Mutating a nanobody against a bacterial DUF4911 protein

The target is a DUF4911 domain-containing protein from bacteria, possibly one domain of a longer chain. The binding site spans the helical residues from Arg17 to Gly27, the loop residues Tyr28 and Asp29, and a helical patch from Glu55 to Gln66.

Target sequence: MNDENFLNLFFLIAPERFHFLKFIIEGYDNLGVVSSFNSDRGIVKIRCGGESFYELMELITELAPQIKHTLYGN

Starting nanobody: QVQLQESGGGLVQAGESLRLSCAASGGTSSIYHMGWFRQAPGKEREFVASIDISSGEKYAMDFVKGRFTISRDNSKNTLYLQMNSLKPEDTAVYYCAALGYSYYNGEYYSKTYWGQGTQVTVSS

Modelled complex:
């Protein structure tokens, strides 16, 4: 097996949610490493292995309501 | 270095409650986020709930919403997880975790500190 690919994924989040995202993602075994790419704009980088991509995206999708700013209402 | 010690786990019946505690010591001023993960037998560790230290904002996964409540003592060194309406599916080792700054070789890094875990077993 020669798949050593790592992916660098970039996400736009509410800047104040960086610590939350990093805490959660890095708490899973071998899922990804979260770093700030541009803290003022809320651009974060997640490095993950190719085999972890779908698990990471499923989790990000579940977290999305909590990591984006809310405009108004429910 | 930051040290975390969990307590409050045990064996309970379905529908009962438990309160987990996590005592933090050793350089706790560098901690900015704390929370709980759990790992059931044969499963991967998963996020349960967390709290941001500076803002007090709380986060939780949908599977525990309405049943578990995270809180922090006014002393700021103890984290709690109040677990109500426990189900057999909640059986797991519960880990306290903290995200903090670490200074190493002229640079700041974020580091996650982990407790040893406390067993929660819920029988029907």
């Amino acid at each position: 097996m020669n798949d050593e690919n790592f992916l660098n994924l970039f996400f736009l989040i509410a800047p104040e949610r960086f610590h939350f995202l990093k805490f959660i993602i890095e708490g899973y075994d071998n899922l990804g490493v979260v770093s700030s790419f541009n803290s003022d704009r809320g651009i974060v980088k997640i490095r993950c292995g190719g085999e972890s991509f779908y698990e990471l995206m499923e989790l990000i999708t579940e977290l999305a309501p909590q990591i984006k700013h809310t405009l108004y209402g429910n | 270095q930051v040290q975390l010690q969990e307590s409050g786990g045990g064996l309970v019946q379905a529908g009962e409650s438990l309160r987990l505690s996590c005592a933090a010591s050793g350089g706790t001023s560098s901690i900015y986020h704390m929370g709980w993960f759990r790992q059931a037998p044969g499963k991967e560790r998963e996020f349960v709930a967390s709290i941001d230290i500076s803002s007090g904002e709380k986060y939780a996964m949908d599977f525990v919403k309405g049943r578990f409540t995270i809180s922090r003592d006014n002393s700021k060194n103890t984290l709690y997880l109040q677990m109500n309406s426990l189900k057999p599916e909640d059986t797991a080792v519960y880990y306290c975790a903290a995200l903090g700054y670490s200074y190493y070789n002229g640079e700041y890094y974020s580091k996650t500190y982990w407790g040893q875990g406390t067993q929660v077993t819920v029988s029907s």

Numbering runs sequentially along each chain, without an antibody scheme, and all mutations are in the binder. Every structure and every change in binding here is a computer prediction, not a measurement.

At the start, binder framework residues Phe37 and Phe47 lie against target Phe23, Ile24 and Tyr28. Binder Arg45 and Glu57 form salt bridges with target Asp29 and Arg17, respectively.

Round 1 applies Met34Glu + Ala97Tyr + Tyr101Ala to the starting design. Ala97 in CDR3 rests on target Phe23, which Met34 in CDR1 only grazes, and Tyr101 brushes target His19. If I had to sum up the prediction in two words, they'd be much worse. No reliable pose emerges. Tyrosine may overfill the space beside Phe23, or glutamate may disturb a normally buried position.

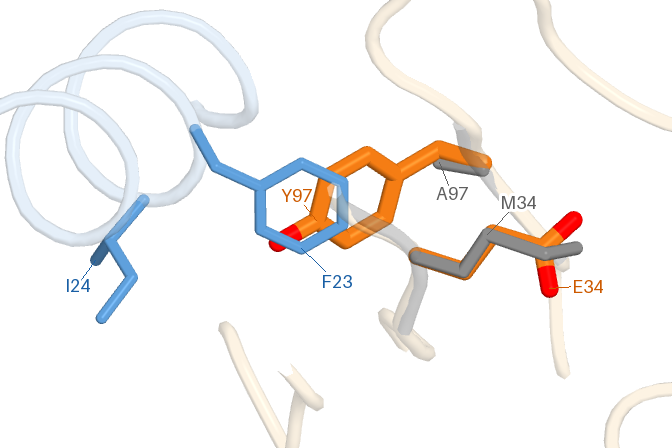
Ala97Tyr and Met34Glu are overlaid on the earlier pose near target Phe23 and Ile24, with old side chains gray, new ones orange and target residues blue. The close-ups each come from a single predicted structure, whose polar contacts are dashed; a bond that most other predictions lack is treated as absent in the text.

Round 2 tries His33Lys + Tyr103Asp. His33 in CDR1 lies against target Phe20 and Phe23, while Tyr103 in CDR3 has no lasting contact. Given this pair, the model would expect improved binding, and it becomes the current lead. Lys33 keeps both aromatic partners, plausibly through its hydrocarbon stem, and Asp103 stays off the target. Among other shifts, binder Tyr59 trades target Arg17 for Leu63. Neither mutation can be credited alone.

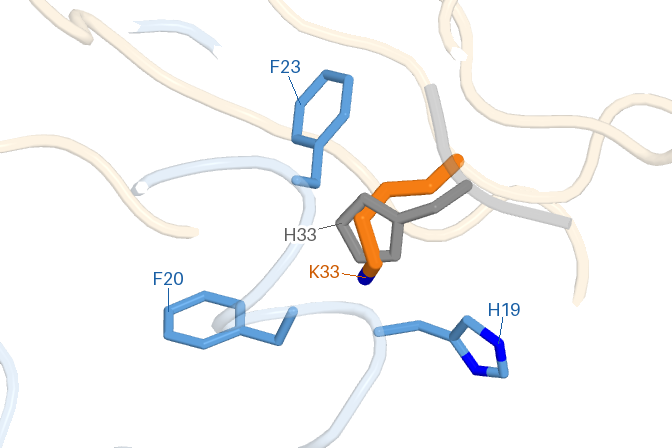
His33Lys is shown with target His19, Phe20 and Phe23.

Round 3 tests Tyr59His + Ser110Pro. Tyr59 in CDR2 covers target Phe20, Leu63 and Gln66, and Ser110 in CDR3 skims target Lys22. The mutant is classified as strongly affinity-reducing in the prediction. The model cannot place it with confidence. Histidine's smaller, more polar ring may cover this largely hydrophobic patch poorly, and proline may distort CDR3.

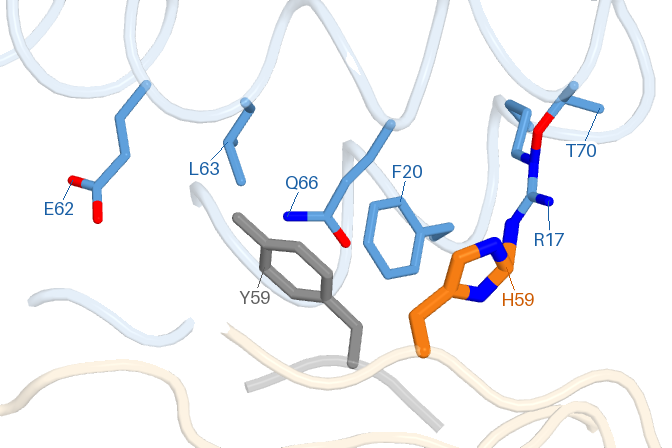
Tyr59His is shown with target Arg17, Phe20, Glu62, Leu63 and Gln66.

Round 4 makes Gly35Ser + Ala98Ile, in CDR1 and CDR3, where both old residues only just reach target Phe23. In short, predicted binding is far worse. Ser35 now presses on Phe23, Ile98 still hardly meets it, and binder Phe37 and Ser50 lose it. The added bulk may keep the ring from settling against the nanobody.

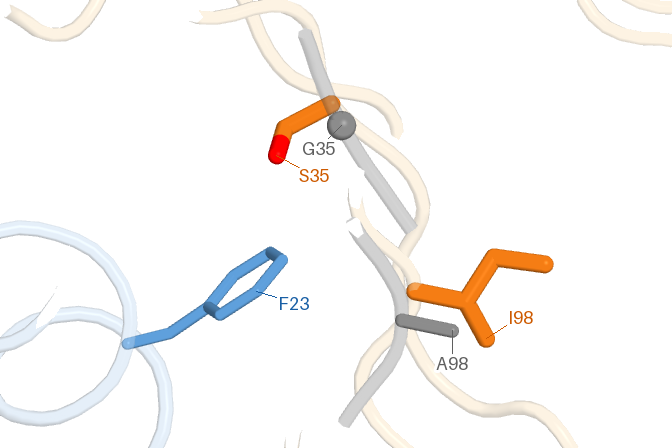
Gly35Ser and Ala98Ile are shown with target Phe23.

Round 5 brings Tyr59Gln + Ser110Gln, again replacing the ring on target Phe20, Leu63 and Gln66 and the serine near target Lys22. With these, the model expects greatly diminished binding. It finds no dependable pose. A flexible amide is probably a poor substitute for a broad aromatic surface, though Gln110 could also contribute.

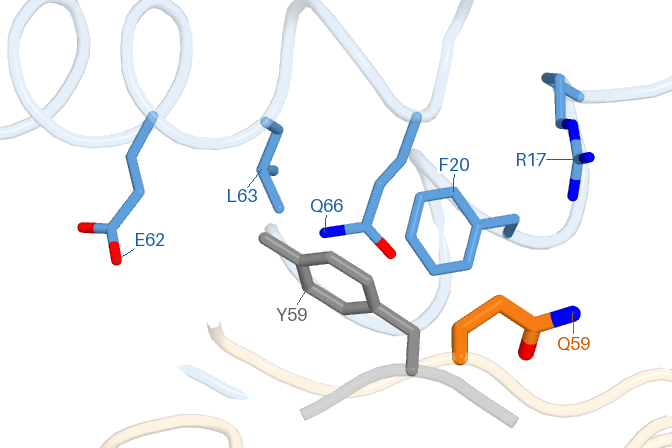
Tyr59Gln is shown with target Arg17, Phe20, Glu62, Leu63 and Gln66.

Round 6 combines Tyr32Asn + Tyr101Ser + Ser110Thr. Tyr32 in CDR1 leans on target His19, Tyr101 now has no stable partner, and Ser110 grazes target Lys22. The predicted classification is affinity-enhancing, and this becomes the current lead. Asn32 and Ser101 make no persistent contact, while Thr110 lightly touches His19 and Lys22. These contacts do not explain the gain.

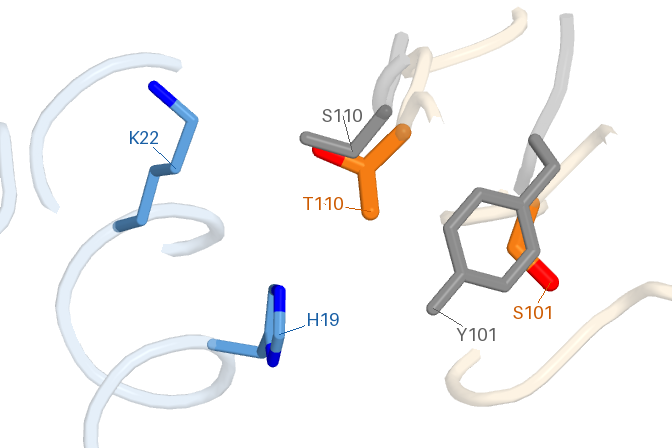
Ser110Thr and Tyr101Ser are shown with target His19 and Lys22.

Round 7 introduces Lys33Arg + Tyr59Gln + Ala98Val. In the current lead, Lys33 meets target His19 and Phe20, Tyr59 spans target Phe20, Leu63 and Gln66, and Ala98 borders target Phe23. Summed up, the forecast is much worse. Arg33 adds Phe23 and Val98 stays marginal, but Gln59 keeps only Phe20, and binder Met61 and Asp62 lose contacts with target Glu62. Losing the tyrosine may loosen that whole side of the interface.

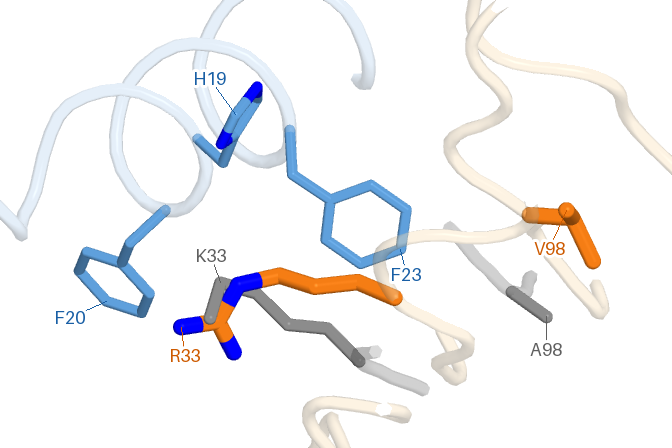
Lys33Arg and Ala98Val are shown with target His19, Phe20 and Phe23.

Round 8 tries Ser50Gly + Thr110Lys + Thr112Ile. Ser50 in CDR2 and Thr112 in CDR3 both touch target Phe23, and Thr110 brushes target His19 and Lys22. Given these changes, the model would expect sharply diminished binding. No trustworthy pose results. Two neighbors of Phe23 change shape at once, and Lys110 could be repelled by Lys22, so the cause is open.

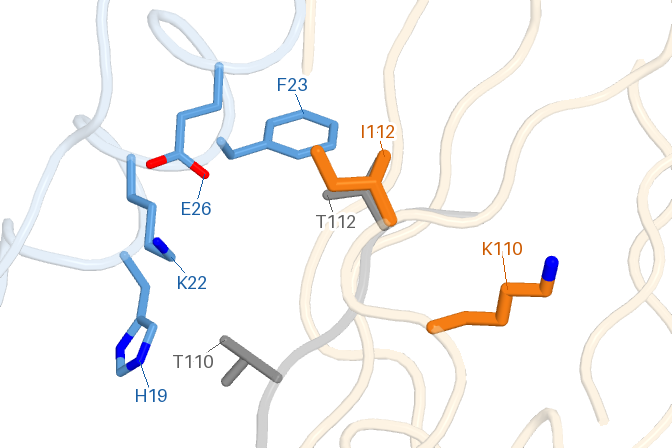
Thr110Lys and Thr112Ile are overlaid on the earlier pose near target His19, Lys22, Phe23 and Glu26.

Round 9 pairs Tyr59His + Ala97Gln. Tyr59 sits on target Phe20, Leu63 and Gln66, and Ala97 on target Phe23. The model classes this mutant as strongly affinity-reducing. Its placement is uncertain. His59 has now fared badly with two different partners, which casts suspicion on it, though a longer polar residue at 97 may also crowd Phe23.

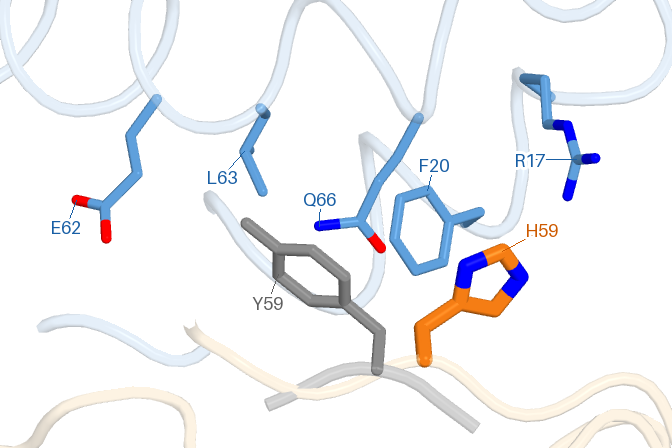
Tyr59His is shown with target Arg17, Phe20, Glu62, Leu63 and Gln66.

Round 10 makes Lys33Leu + Tyr104Asp. Lys33 lies against target His19 and Phe20, while Tyr104 in CDR3 has no regular contact. In a word, the prediction is better, and this becomes the current lead. Leu33 touches His19, Phe20 and Phe23, and binder Phe47 regains Phe23. An uncharged hydrophobic side chain plausibly suits these rings, although Asp104, still off the target, may share the credit.

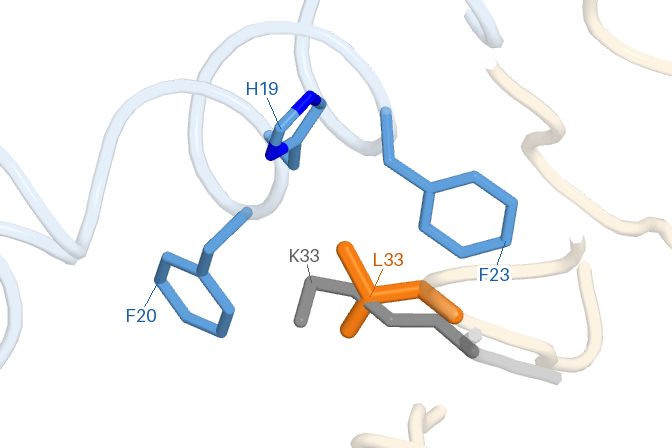
Lys33Leu is shown with target His19, Phe20 and Phe23.

Round 11 tests Asn32Tyr + Leu33Tyr + Ser102Gly. Asn32 grazes target His19, Leu33 contacts target His19, Phe20 and Phe23, and Ser102 in CDR3 has no steady partner. The model would expect essentially unaltered binding, so the current lead stays. Tyr33 keeps leucine's partners, suggesting there is room for a ring. Tyr32 settles on His19, but binder Tyr108 loses its hydrogen bond there and binder Thr112 leaves Phe23, perhaps offsetting any benefit.

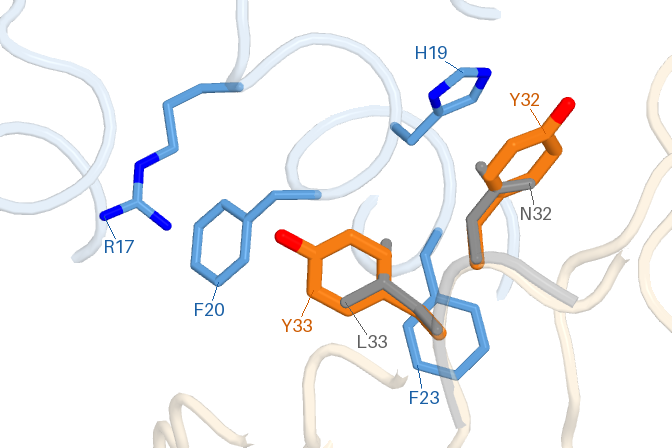
Leu33Tyr and Asn32Tyr are shown with target Arg17, His19, Phe20 and Phe23.

Round 12 applies Leu99Lys + Thr112Val in CDR3. Both old residues touch target Phe23, and Leu99 also reaches target His19. The computed classification is affinity-reducing. Lys99 drops His19, Val112 scarcely meets Phe23, and binder Phe47 and Ser50 lose that ring. Looser packing around Phe23 is a likely reason.

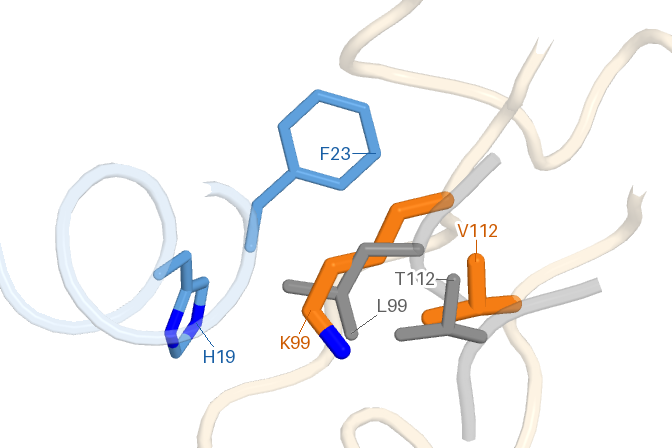
Leu99Lys and Thr112Val are shown with target His19 and Phe23.

Round 13 combines Leu33Ala + Gly35Asn + Tyr59Phe. Leu33 spans target His19, Phe20 and Phe23, Gly35 borders Phe23, and Tyr59 covers target Phe20, Leu63 and Gln66. Put briefly, modelled binding is far worse. Ala33 keeps only Phe23, and Phe59 swaps Phe20 for target Glu62. Asn35 meets Phe23 while binder Phe37, Phe47 and Ser50 lose it. Uncovering Phe20 and crowding Phe23 could both matter, so this says little about the tyrosine hydroxyl.

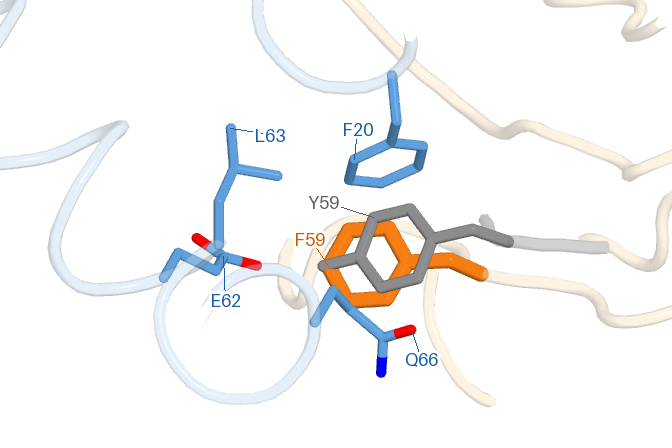
Tyr59Phe is shown with target Phe20, Glu62, Leu63 and Gln66.

Round 14 brings Ser50Ala + Ala98Asp + Leu99Met. Ser50 and Leu99 touch target Phe23, Ala98 grazes it, and Leu99 also meets target His19. Given this set, the model expects diminished binding. Ala50 and Met99 retain those contacts, and Met99 adds target Lys22. Binder Tyr59 gains a hydrogen bond to target Arg17 but loses Leu63, and binder Phe47 loses Phe23. The charge on Asp98 may be poorly accommodated, shifting the fit.

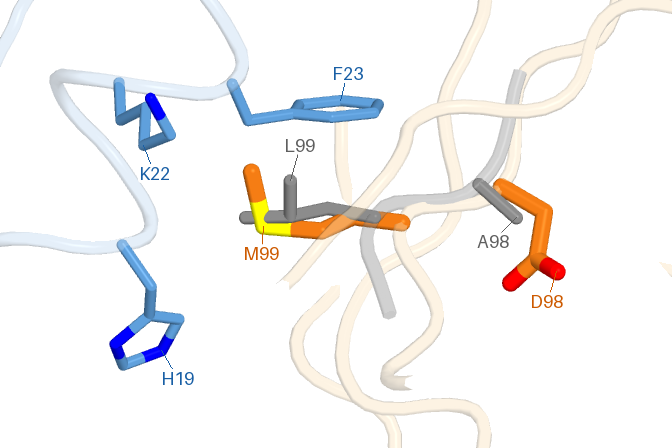
Leu99Met and Ala98Asp are shown with target His19, Lys22 and Phe23.

Round 15 tries Asn32Tyr + Ser55Asp. Asn32 brushes target His19, and Ser55 in CDR2 makes no lasting contact. The mutant is predicted to be about affinity-neutral, leaving the current lead in place. Asp55 stays clear of the target. As in round 11, Tyr32 rests on His19 while the binder's Tyr108 hydrogen bond and Thr112 contact disappear, suggesting an even trade.

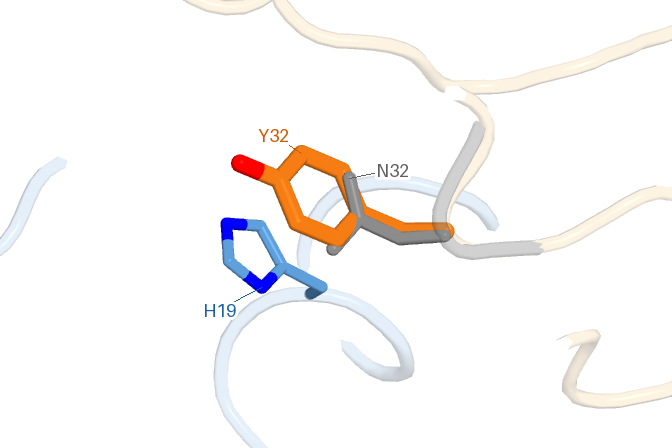
Asn32Tyr is shown with target His19.

Round 16 makes Gly35Pro + Tyr59Leu + Leu99Lys. Gly35 borders target Phe23, Tyr59 covers target Phe20, Leu63 and Gln66, and Leu99 touches target His19 and Phe23. If I had to sum up this prediction, it'd be much worse. Leu59 keeps tyrosine's partners and adds target Ile24, while Lys99 gives up His19 and forms a salt bridge with target Glu26. Yet Pro35 contacts Phe23 as binder Phe37 and Phe47 lose it, and that disruption probably outweighs the additions.

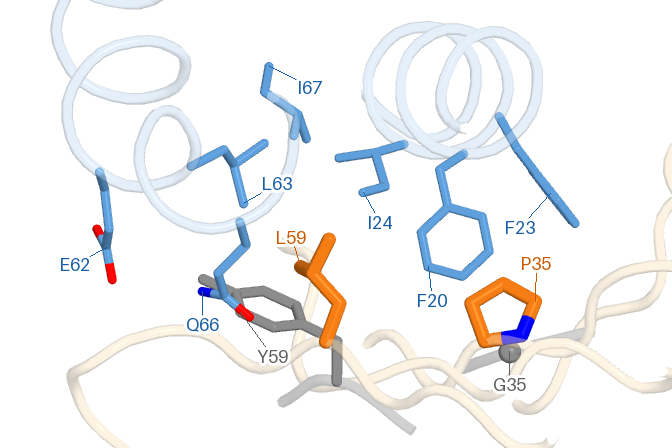
Tyr59Leu and Gly35Pro are shown with target Phe20, Phe23, Ile24, Leu63 and Gln66.

The best design overall comes from round 10 and carries Tyr32Asn + His33Leu + Tyr101Ser + Tyr103Asp + Tyr104Asp + Ser110Thr. It is predicted to bind far better than the start, with a confidently modelled interface.

Final nanobody: QVQLQESGGGLVQAGESLRLSCAASGGTSSINLMGWFRQAPGKEREFVASIDISSGEKYAMDFVKGRFTISRDNSKNTLYLQMNSLKPEDTAVYYCAALGSSDDNGEYYTKTYWGQGTQVTVSS

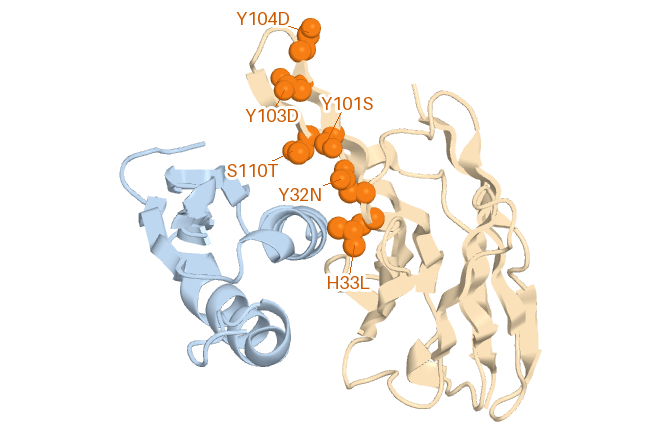
The final complex shows the target in pale blue and the binder in pale orange, with side chains that differ from the start as orange spheres.

The predictions favor a snug seat for target Phe23, formed by binder Leu33, Phe37, Phe47, Ser50, Ala97, Leu99 and Thr112. They favor keeping Gly35, Ala97 and Ala98 small. Every replacement of Gly35 touches Phe23 while Phe37 loses it. Leucine at 33, with tyrosine apparently tolerated, covers target His19, Phe20 and Phe23, and leucine remains preferred at 99. Binder Tyr59 is the favored cover for target Phe20, Leu63 and Gln66, as every variant lacking it fares far worse, though always with other mutations. The binder's Arg45 and Glu57 salt bridges persist but are untested, and small polar or acidic residues at 101, 103 and 104 accompany predicted gains without steady contact. On these predictions, avoid crowding Phe23, uncovering Phe20, or trading this aromatic packing for a new polar contact.